Shaping an antibody against a biotin-requiring enzyme

The starting design is an antibody Fv whose heavy chain (HC) and light chain (LC) sit across strands and loops of its target, a biotin-requiring enzyme from Burkholderiales, or possibly one domain of it. All structures and binding effects described here are computed, not measured.

Target: MSEIHLPQDAWQDVEPGTEALLEQWLVKPGDSVKAGQSVAVVVMVKTSIDVLAPEDGVLDQVLIEADATVAQGKPLATLRAA

Starting design: VH: QVQLQESGPGLVKPSETLSLTCTVSGFSLSIYFDHWVRQAPGKGLEWLGVIRSDGKAYYNTPFTSRLTISVDTSKNQFSLKLSSVTAADTAVYYCARSGSLLFAHWGQGTLVTVSS VL: EIVLTQSPDFQSVTPKEKVTITCRASQSVGLSLHWYQQKPDQSPKLLIKHVSLSMSGIPSRFSGSGSGTDFTLTINSLEAEDAATYYCQQSRDIPLTFGQGTKLEIK

This is the structural model for those sequences.
């Protein structure tokens, strides 16, 4: 079981306490994913960020729903082995 | 059913300020982006700027000295002021709102002509 | 600033033909590329967001593909009502930018 996070460099030059907006999930629980595959799009202040699967697996649980915000350090979803 | 409606004068004299208001209904997100986009006659779409629901605004580079976008949350409105207009500012002006940096909901557009 | 270049600028097409419109970005925009249709005297309408995600109510003949810098909008069987100008738009970075547009006419 691993977690899906925004890349750490997404928070560079961002005011402390800023939250990102999860705009869109590209996959749903039960979907197989490959390492490096885009699984969500997040809006950070004035940029869009592709969120990538860290490894091959199956999307297990969505922790941040679309249209909700995410704080630094919070996981977006869990990933389990196939 | 999100609805946006532009309002304001359709004729503005050169060197004066173009002022438009967009009234929004049917939107429920707490974090959103309010955009202005324009289209000169026979030309393509040009993004002017955005204001986030928290009041922070970002403007396209050519407009940073002339453009102000503001929000009035009590009236569910946002506005555009473009100072020192010339004939090159003649265009259809659209307002748009979304929870992101794309344009899911557009107003109908209002033609503003800059002429003496 | 990210420049989007569409091809072709203009195409006269016969109904039921397949139409392909391309959009090339001057630098990677990931999947933050969207397509709009604009009919004469109307507001633009969002067709496809994030490269390939069709908006509700969009006919299945419209599809999008690509990633990074090269993107394609495809109309698999053109209908007369599809005569319009099509724009790509990137949301990767502010300033947000549009392609110059592709006008489709019915032959």
């Amino acid at each position: 079981m691993s977690e899906i996070h925004l890349p750490q460099d997404a928070w560079q030059d961002v005011e402390p306490g800023t939250e990102a907006l999860l705009e869109q999930w590209l996959v749903k629980p039960g979907d197989s994913v490959k390492a490096g595959q885009s699984v969500a799009v997040v809006v950070m202040v004035k940029t869009s960020i592709d969120v990538l699967a860290p490894e091959d697996g199956v999307l297990d649980q969505v922790l941040i729903e679309a249209d909700a915000t995410v704080a630094q350090g919070k996981p977006l979803a869990t990933l389990r082995a196939a | 059913q999100v609805q946006l409606q532009e309002s304001g004068p359709g004729l503005v004299k050169p060197s004066e300020t173009l002022s438009l208001t967009c009234t929004v209904s049917g939107f429920s997100l707490s974090i959103y982006f309010d955009h202005w986009v324009r289209q000169a006659p026979g030309k393509g779409l040009e993004w002017l700027g955005v204001i986030r629901s928290d009041g922070k605004a970002y403007y396209n580079t050519p407009f940073t000295s002339r453009l102000t976008i503001s929000v009035d949350t009590s009236k569910n409105q946002f506005s555009l002021k473009l100072s020192s207009v010339t004939a090159a500012d003649t265009a259809v002006y659209y307002c748009a709102r979304s929870g992101s940096l794309l344009f899911a909901h557009w107003g109908q557009g209002t033609l503003v002509t800059v002429s003496s | 600033e990210i420049v989007l270049t569409q091809s072709p600028d203009f195409q006269s097409v016969t109904p039921k033909e397949k139409v392909t419109i391309t959009c090339r970005a001057s630098q990677s925009v990931g999947l933050s590329l969207h397509w709009y249709q604009q009919k004469p005297d109307q507001s633009p309408k969002l067709l496809i967001k994030h490269v390939s995600l069709s908006m509700s109510g969009i006919p299945s003949r419209f599809s999008g593909s690509g990633s990074g810098t090269d993107f394609t909008l495809t109309i698999n069987s053109l209908e007369a009502e599809d005569a319009a100008t099509y724009y790509c738009q990137q949301s990767r970075d502010i300033p947000l930018t549009f392609g110059q547009g592709t006008k489709l006419e019915i032959k």

Numbering runs sequentially along each chain, not by an antibody scheme, and residues marked HC or LC are the binder's. LC Ser91, Arg92 and Ile94 use their backbones to hydrogen-bond with target Ser48 and Lys46. HC Phe33, Tyr58 and Leu101 cover the target from Val43 to Thr47. Target Glu23 takes hydrogen bonds from HC Ser100 and LC His50, and target Gln24 from LC Lys49. Each round alters the incumbent, the best design so far.

Round 1. Were the binder to take on LC Arg92Leu, the predicted result would be a large loss of binding. The arginine, in CDR-L3, pairs its backbone with that of target Ser48. With leucine the complex cannot be modelled reliably, so there are no new contacts to explain the loss. The starting design remains the incumbent.

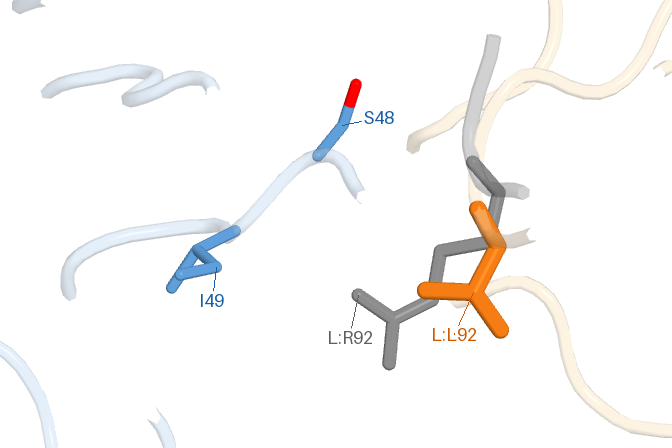
LC Arg92Leu beside target Ser48 and Ile49, with the old side chain gray, the new one orange and the target's residues blue. The close-ups each come from a single predicted structure, whose polar contacts are dashed; a bond that most other predictions lack is treated as absent in the text.

Round 2. The sequence containing LC Leu31Val is predicted to bind far more tightly, and becomes the incumbent. This CDR-L1 position keeps its backbone hydrogen bond to target Asp50. Elsewhere, HC Arg52 gains a hydrogen bond to the backbone of target Val45, and HC Lys56 loses a salt bridge with target Glu15. The shorter, beta-branched valine may let the antibody settle better against the target.

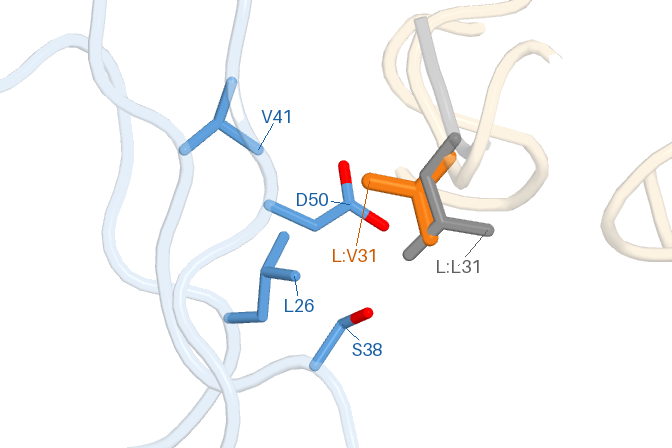
LC Leu31Val with target Leu26, Ser38, Val41 and Asp50.

Round 3. LC Lys49Gln probably impairs binding, according to the prediction, and is dropped. Either residue at this framework position hydrogen-bonds to target Gln24. The variant also brings HC Phe33 against target Leu21 and bonds the HC Leu101 backbone to target Glu23. These contacts do not explain the loss, though lysine's positive charge may matter near an acidic patch.

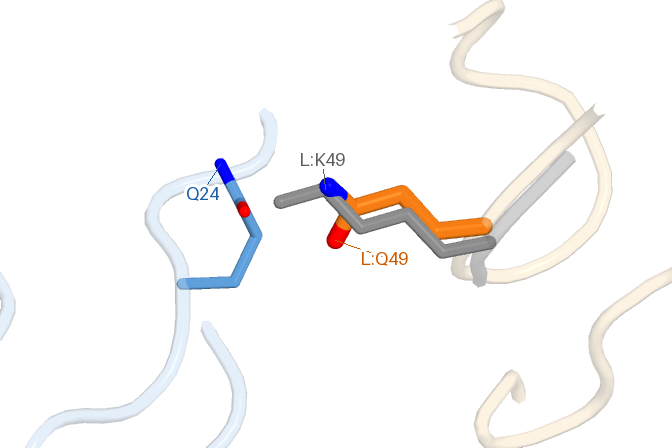
LC Lys49Gln beside target Gln24.

Round 4. Were the binder to adopt LC Ile94Leu, the expected result would be weaker binding, so isoleucine stays. Both isomers rest against target Lys46 from CDR-L3, but with leucine the bond from HC Arg52 to the target Val45 backbone disappears. Moving the side chain's branch point may disturb the fit around this target loop.

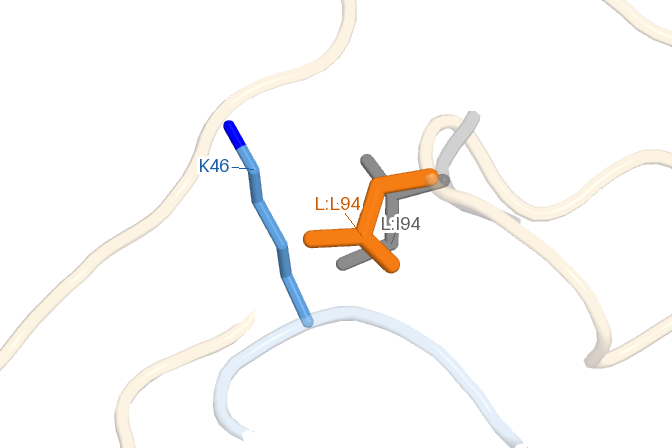
LC Ile94Leu beside target Lys46.

Round 5. The sequence containing HC Tyr58Phe is modelled as binding more tightly, and the replacement is carried forward. In CDR-H2, either ring lies against target Lys46. Only the hydroxyl is removed, which suggests that the ring does the useful work and a polar tip is a burden here.

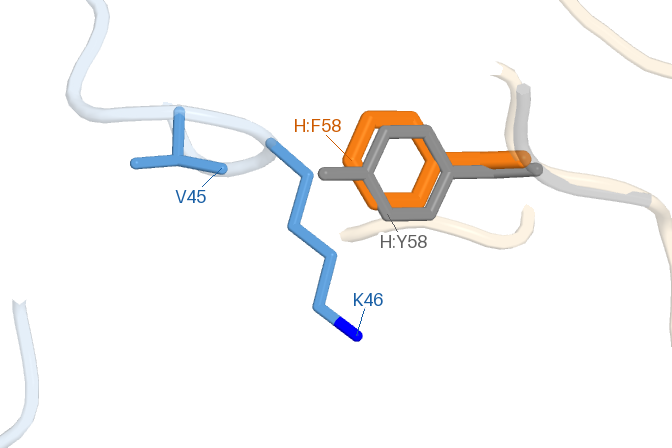
HC Tyr58Phe with target Val45 and Lys46.

Round 6. HC Phe58Gln is predicted to impair binding, and the incumbent stands. Glutamine still touches target Lys46. Meanwhile HC Ile31 meets target Thr69, HC Phe33 meets target Val43, and HC Arg52 bonds to the backbone of target Glu19. These gains apparently cannot make up for losing a flat nonpolar face against the lysine's hydrocarbon stem.

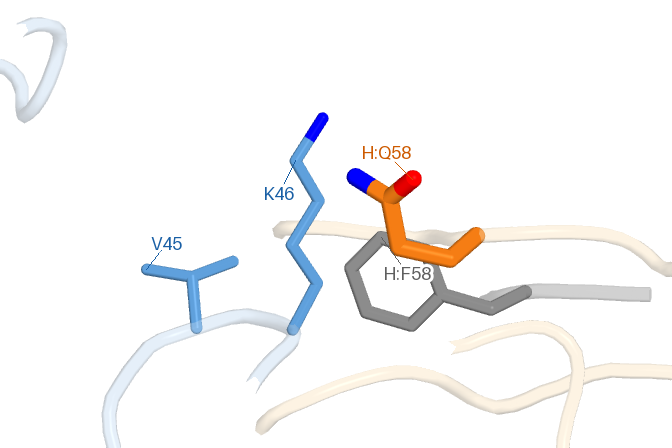
HC Phe58Gln with target Val45 and Lys46.

Round 7. Were the binder to take on HC Arg52Trp, HC Lys56Ile and LC Lys49Asn together, the computed result would be a loss of binding, so none is kept. Tryptophan presses on target Val45, which arginine only grazes, while HC position 56 has no lasting contact before or after. The short asparagine gives up the hydrogen bond to target Gln24. The HC Leu101 backbone gains a bond to target Glu23, and LC Arg92 a salt bridge with target Asp50. Round 3 makes the missing LC lysine a suspect, but the effects cannot be separated.

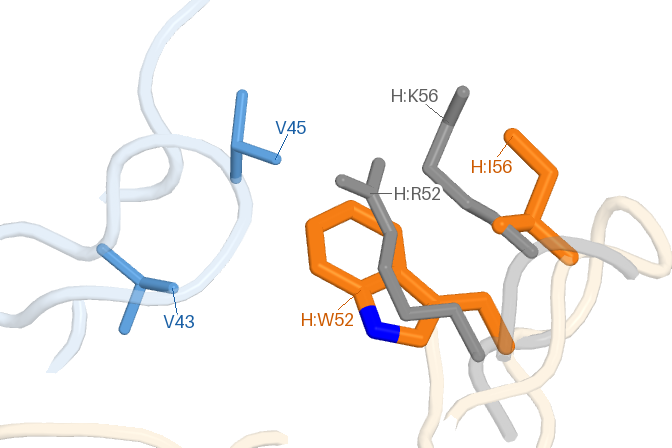
HC Arg52Trp and HC Lys56Ile with target Val43 and Val45.

Round 8. The sequence containing LC Ser32Thr is expected to bind with about the same tightness, and the incumbent stays. In CDR-L1, serine merely brushes target Val41, Ser48 and Asp50, whereas threonine, with its extra methyl group, sits against Ser48. Packing also appears between HC Phe33 and target Val43, HC Leu101 and target Lys46, and LC Val31 and target Ser38. More contact need not mean stronger predicted binding.

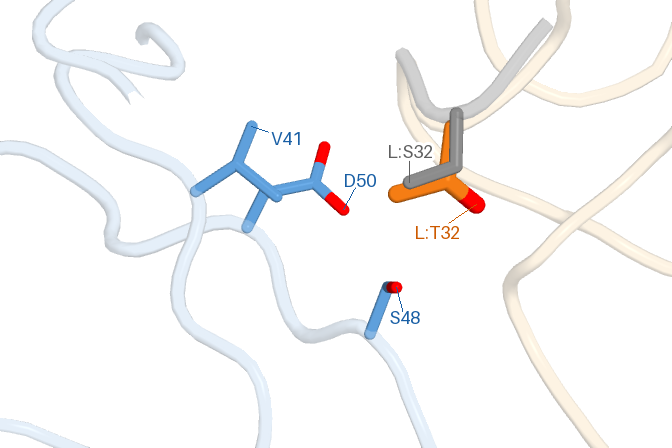
LC Ser32Thr with target Val41, Ser48 and Asp50.

Round 9. HC Ile31Trp probably weakens binding, as modelled, and is set aside. Isoleucine in CDR-H1 makes a hydrophobic contact with target Leu21. Tryptophan loses it and only skims target Thr69, perhaps because the indole is too bulky to fit in the same place.

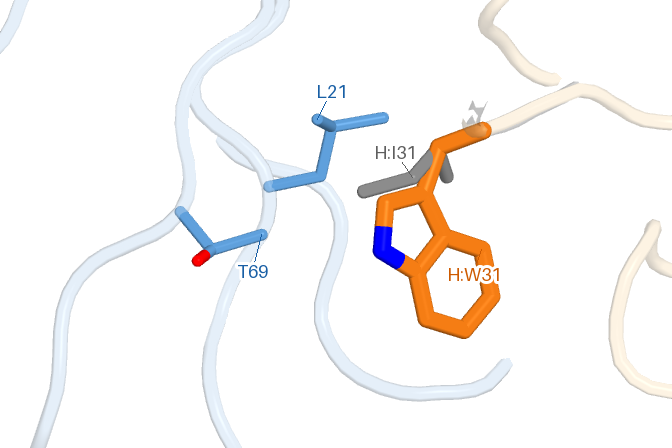
HC Ile31Trp with target Leu21 and Thr69.

Round 10. Were the binder to carry LC Ser91Lys, the predicted result would be poorer binding, so serine stays. Both residues hydrogen-bond through the backbone to target Ser48, and lysine adds a salt bridge with target Glu23. HC Phe33 and Leu102 gain packing against target Val43 and Glu23 respectively, and HC Ser100 bonds to target Asp67, but HC Leu101 comes away from target Val43. Accommodating a long, charged side chain may cost more than the salt bridge returns.

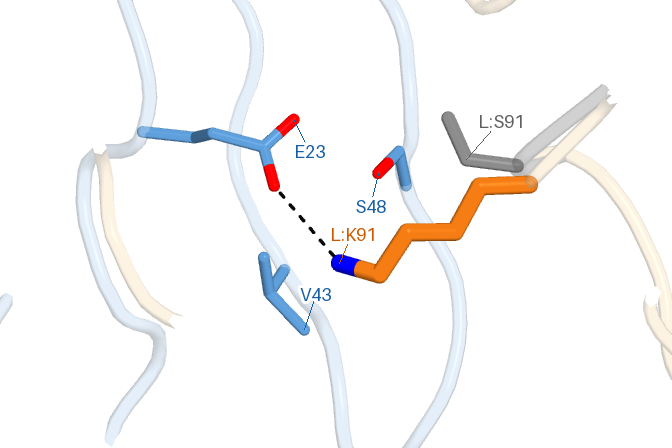
LC Ser91Lys with target Glu23, Val43 and Ser48.

Round 11. The sequence containing HC Arg52Tyr, HC Leu102Tyr and LC Ser32Thr is predicted to bind more tightly, and all three enter the incumbent. Each old residue makes only glancing contact. Now HC Tyr52 lies against target Val45 and hydrogen-bonds to its backbone, while HC Tyr102, in CDR-H3, both covers and hydrogen-bonds to target Glu23. LC Thr32 meets target Ser48, HC Phe33 meets target Val43, and LC Val31 closes on target Ser38 and Asp50.

Tyrosine offers a ring for packing and a hydroxyl that can donate to a carbonyl or carboxylate, which plausibly suits both sites. Since the threonine alone changes little in round 8, the gain likely needs at least one tyrosine, but neither can be credited individually.

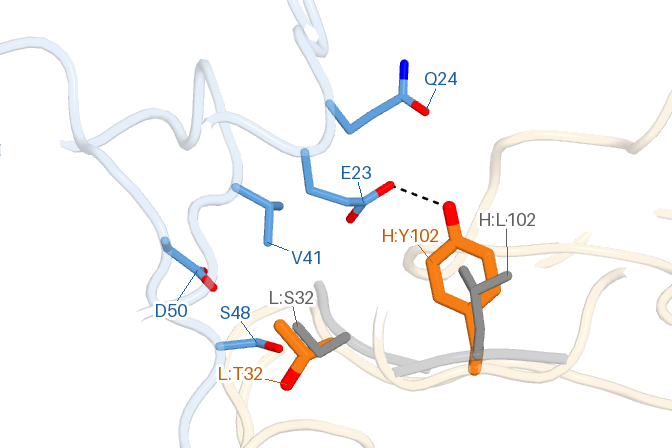
LC Ser32Thr and HC Leu102Tyr with target Glu23, Gln24, Val41, Ser48 and Asp50.

Round 12. HC Phe58Gln, now made in the new incumbent, is predicted to impair binding severely and is dropped. Contact with target Lys46 persists, HC Leu101 reaches target Thr47, and LC Ser91 adds a bond to target Ser48. However, HC Leu29 leaves target Asp67, and LC Arg92 loses its hydrogen bonding to target Ser48. The ring may therefore help to seat both chains.

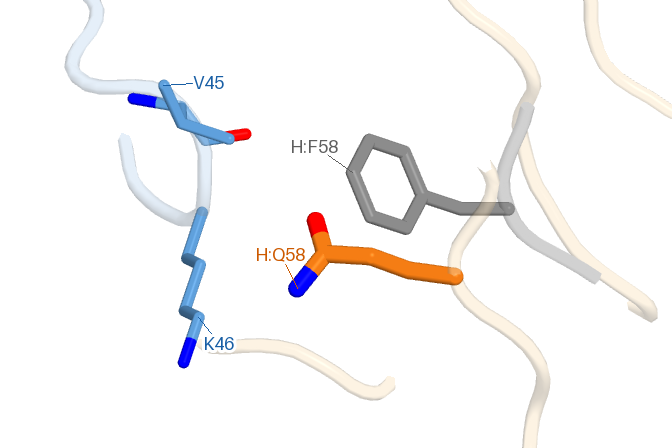
HC Phe58Gln beside target Val45 and Lys46.

Round 13. Were the binder to take on HC Leu29Ile, the expected result would be essentially no change in binding, and leucine stays. From CDR-H1, leucine leans on target Asp67, which isoleucine scarcely reaches. This contact between a nonpolar side chain and an acidic residue seems to contribute little.

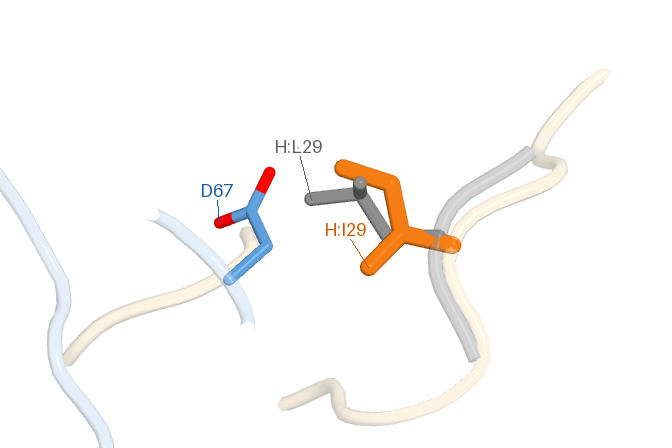
HC Leu29Ile beside target Asp67.

Round 14. The sequence containing HC Phe58Asp is computed to bind far more loosely, so phenylalanine stays. Aspartate keeps the contact with target Lys46 and adds a salt bridge to it, but HC Tyr52 no longer rests on target Val45. As with glutamine, a polar group seems a poor substitute for the ring, even when its charge complements the target's.

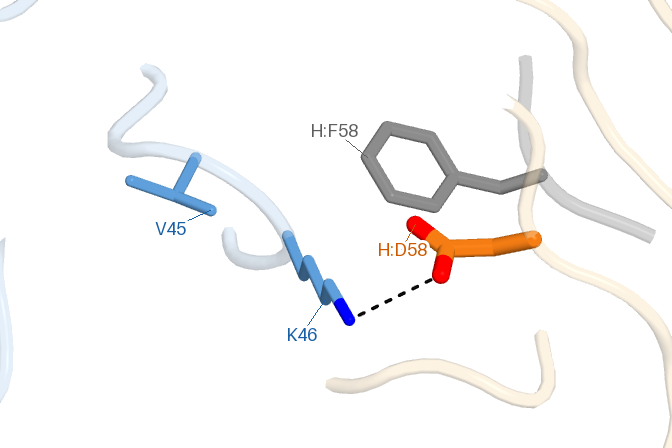
HC Phe58Asp with target Val45 and Lys46.

Round 15. LC Asp93Asn probably makes no real difference to modelled binding, and is not kept. Both residues, in CDR-L3, lie at the fringe of target Lys46 and Thr47, which may be why removing the charge matters so little.

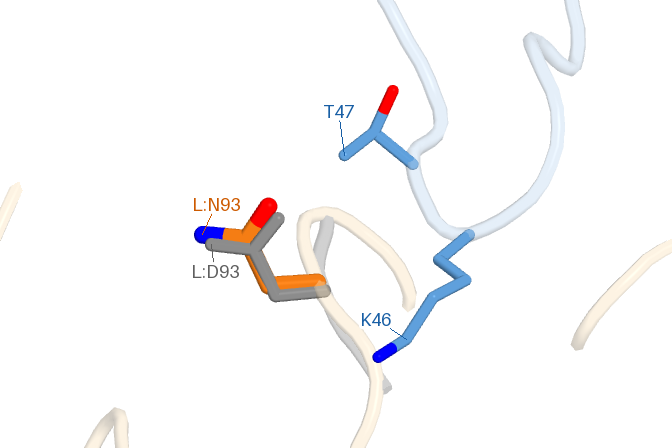
LC Asp93Asn with target Lys46 and Thr47.

The best design overall is the incumbent from round 11, which carries HC Arg52Tyr, Tyr58Phe and Leu102Tyr with LC Leu31Val and Ser32Thr. It is predicted to bind far better than the starting design, and its interface is modelled with confidence.

Final design: VH: QVQLQESGPGLVKPSETLSLTCTVSGFSLSIYFDHWVRQAPGKGLEWLGVIYSDGKAFYNTPFTSRLTISVDTSKNQFSLKLSSVTAADTAVYYCARSGSLYFAHWGQGTLVTVSS VL: EIVLTQSPDFQSVTPKEKVTITCRASQSVGVTLHWYQQKPDQSPKLLIKHVSLSMSGIPSRFSGSGSGTDFTLTINSLEAEDAATYYCQQSRDIPLTFGQGTKLEIK

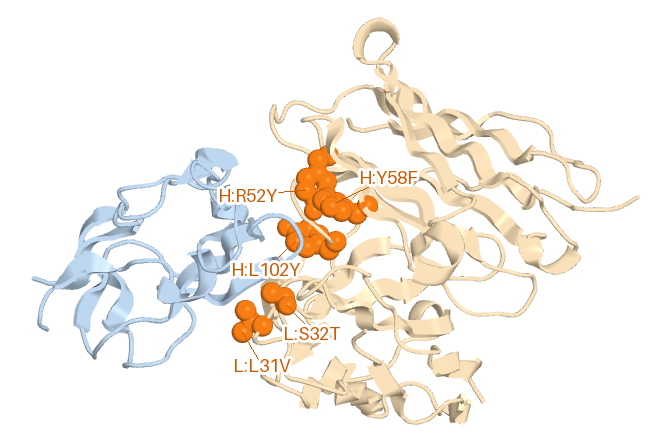
The whole final complex, with the target pale blue, the binder pale orange and the side chains that differ from the start as orange spheres.

Against this target, the predictions favor nonpolar packing around its Val43, Val45 and Lys46, supplied by HC Phe33, Tyr52, Phe58 and Leu101 and LC Ile94. Phenylalanine is the best residue tried at HC 58, and isoleucine is preferred to leucine at LC 94. Backbone hydrogen bonds from LC positions 31, 91, 92 and 94 hold target Lys46, Ser48 and Asp50, with a compact valine favored at LC 31, a small serine at LC 91 and arginine retained at LC 92. Target Glu23 and Gln24 are met by hydrogen-bonding side chains, namely HC Ser100 and Tyr102 and LC Lys49 and His50. The tyrosines at HC 52 and 102 are supported only as a set with LC Thr32.

The predictions argue against glutamine or aspartate at HC 58, leucine at LC 92, giving up LC Lys49, and a bulky ring where HC Ile31 meets target Leu21. They also discourage trading a good fit for a salt bridge, since the variants that gain one at LC 91 or HC 58 lose packing nearby and are expected to bind more weakly.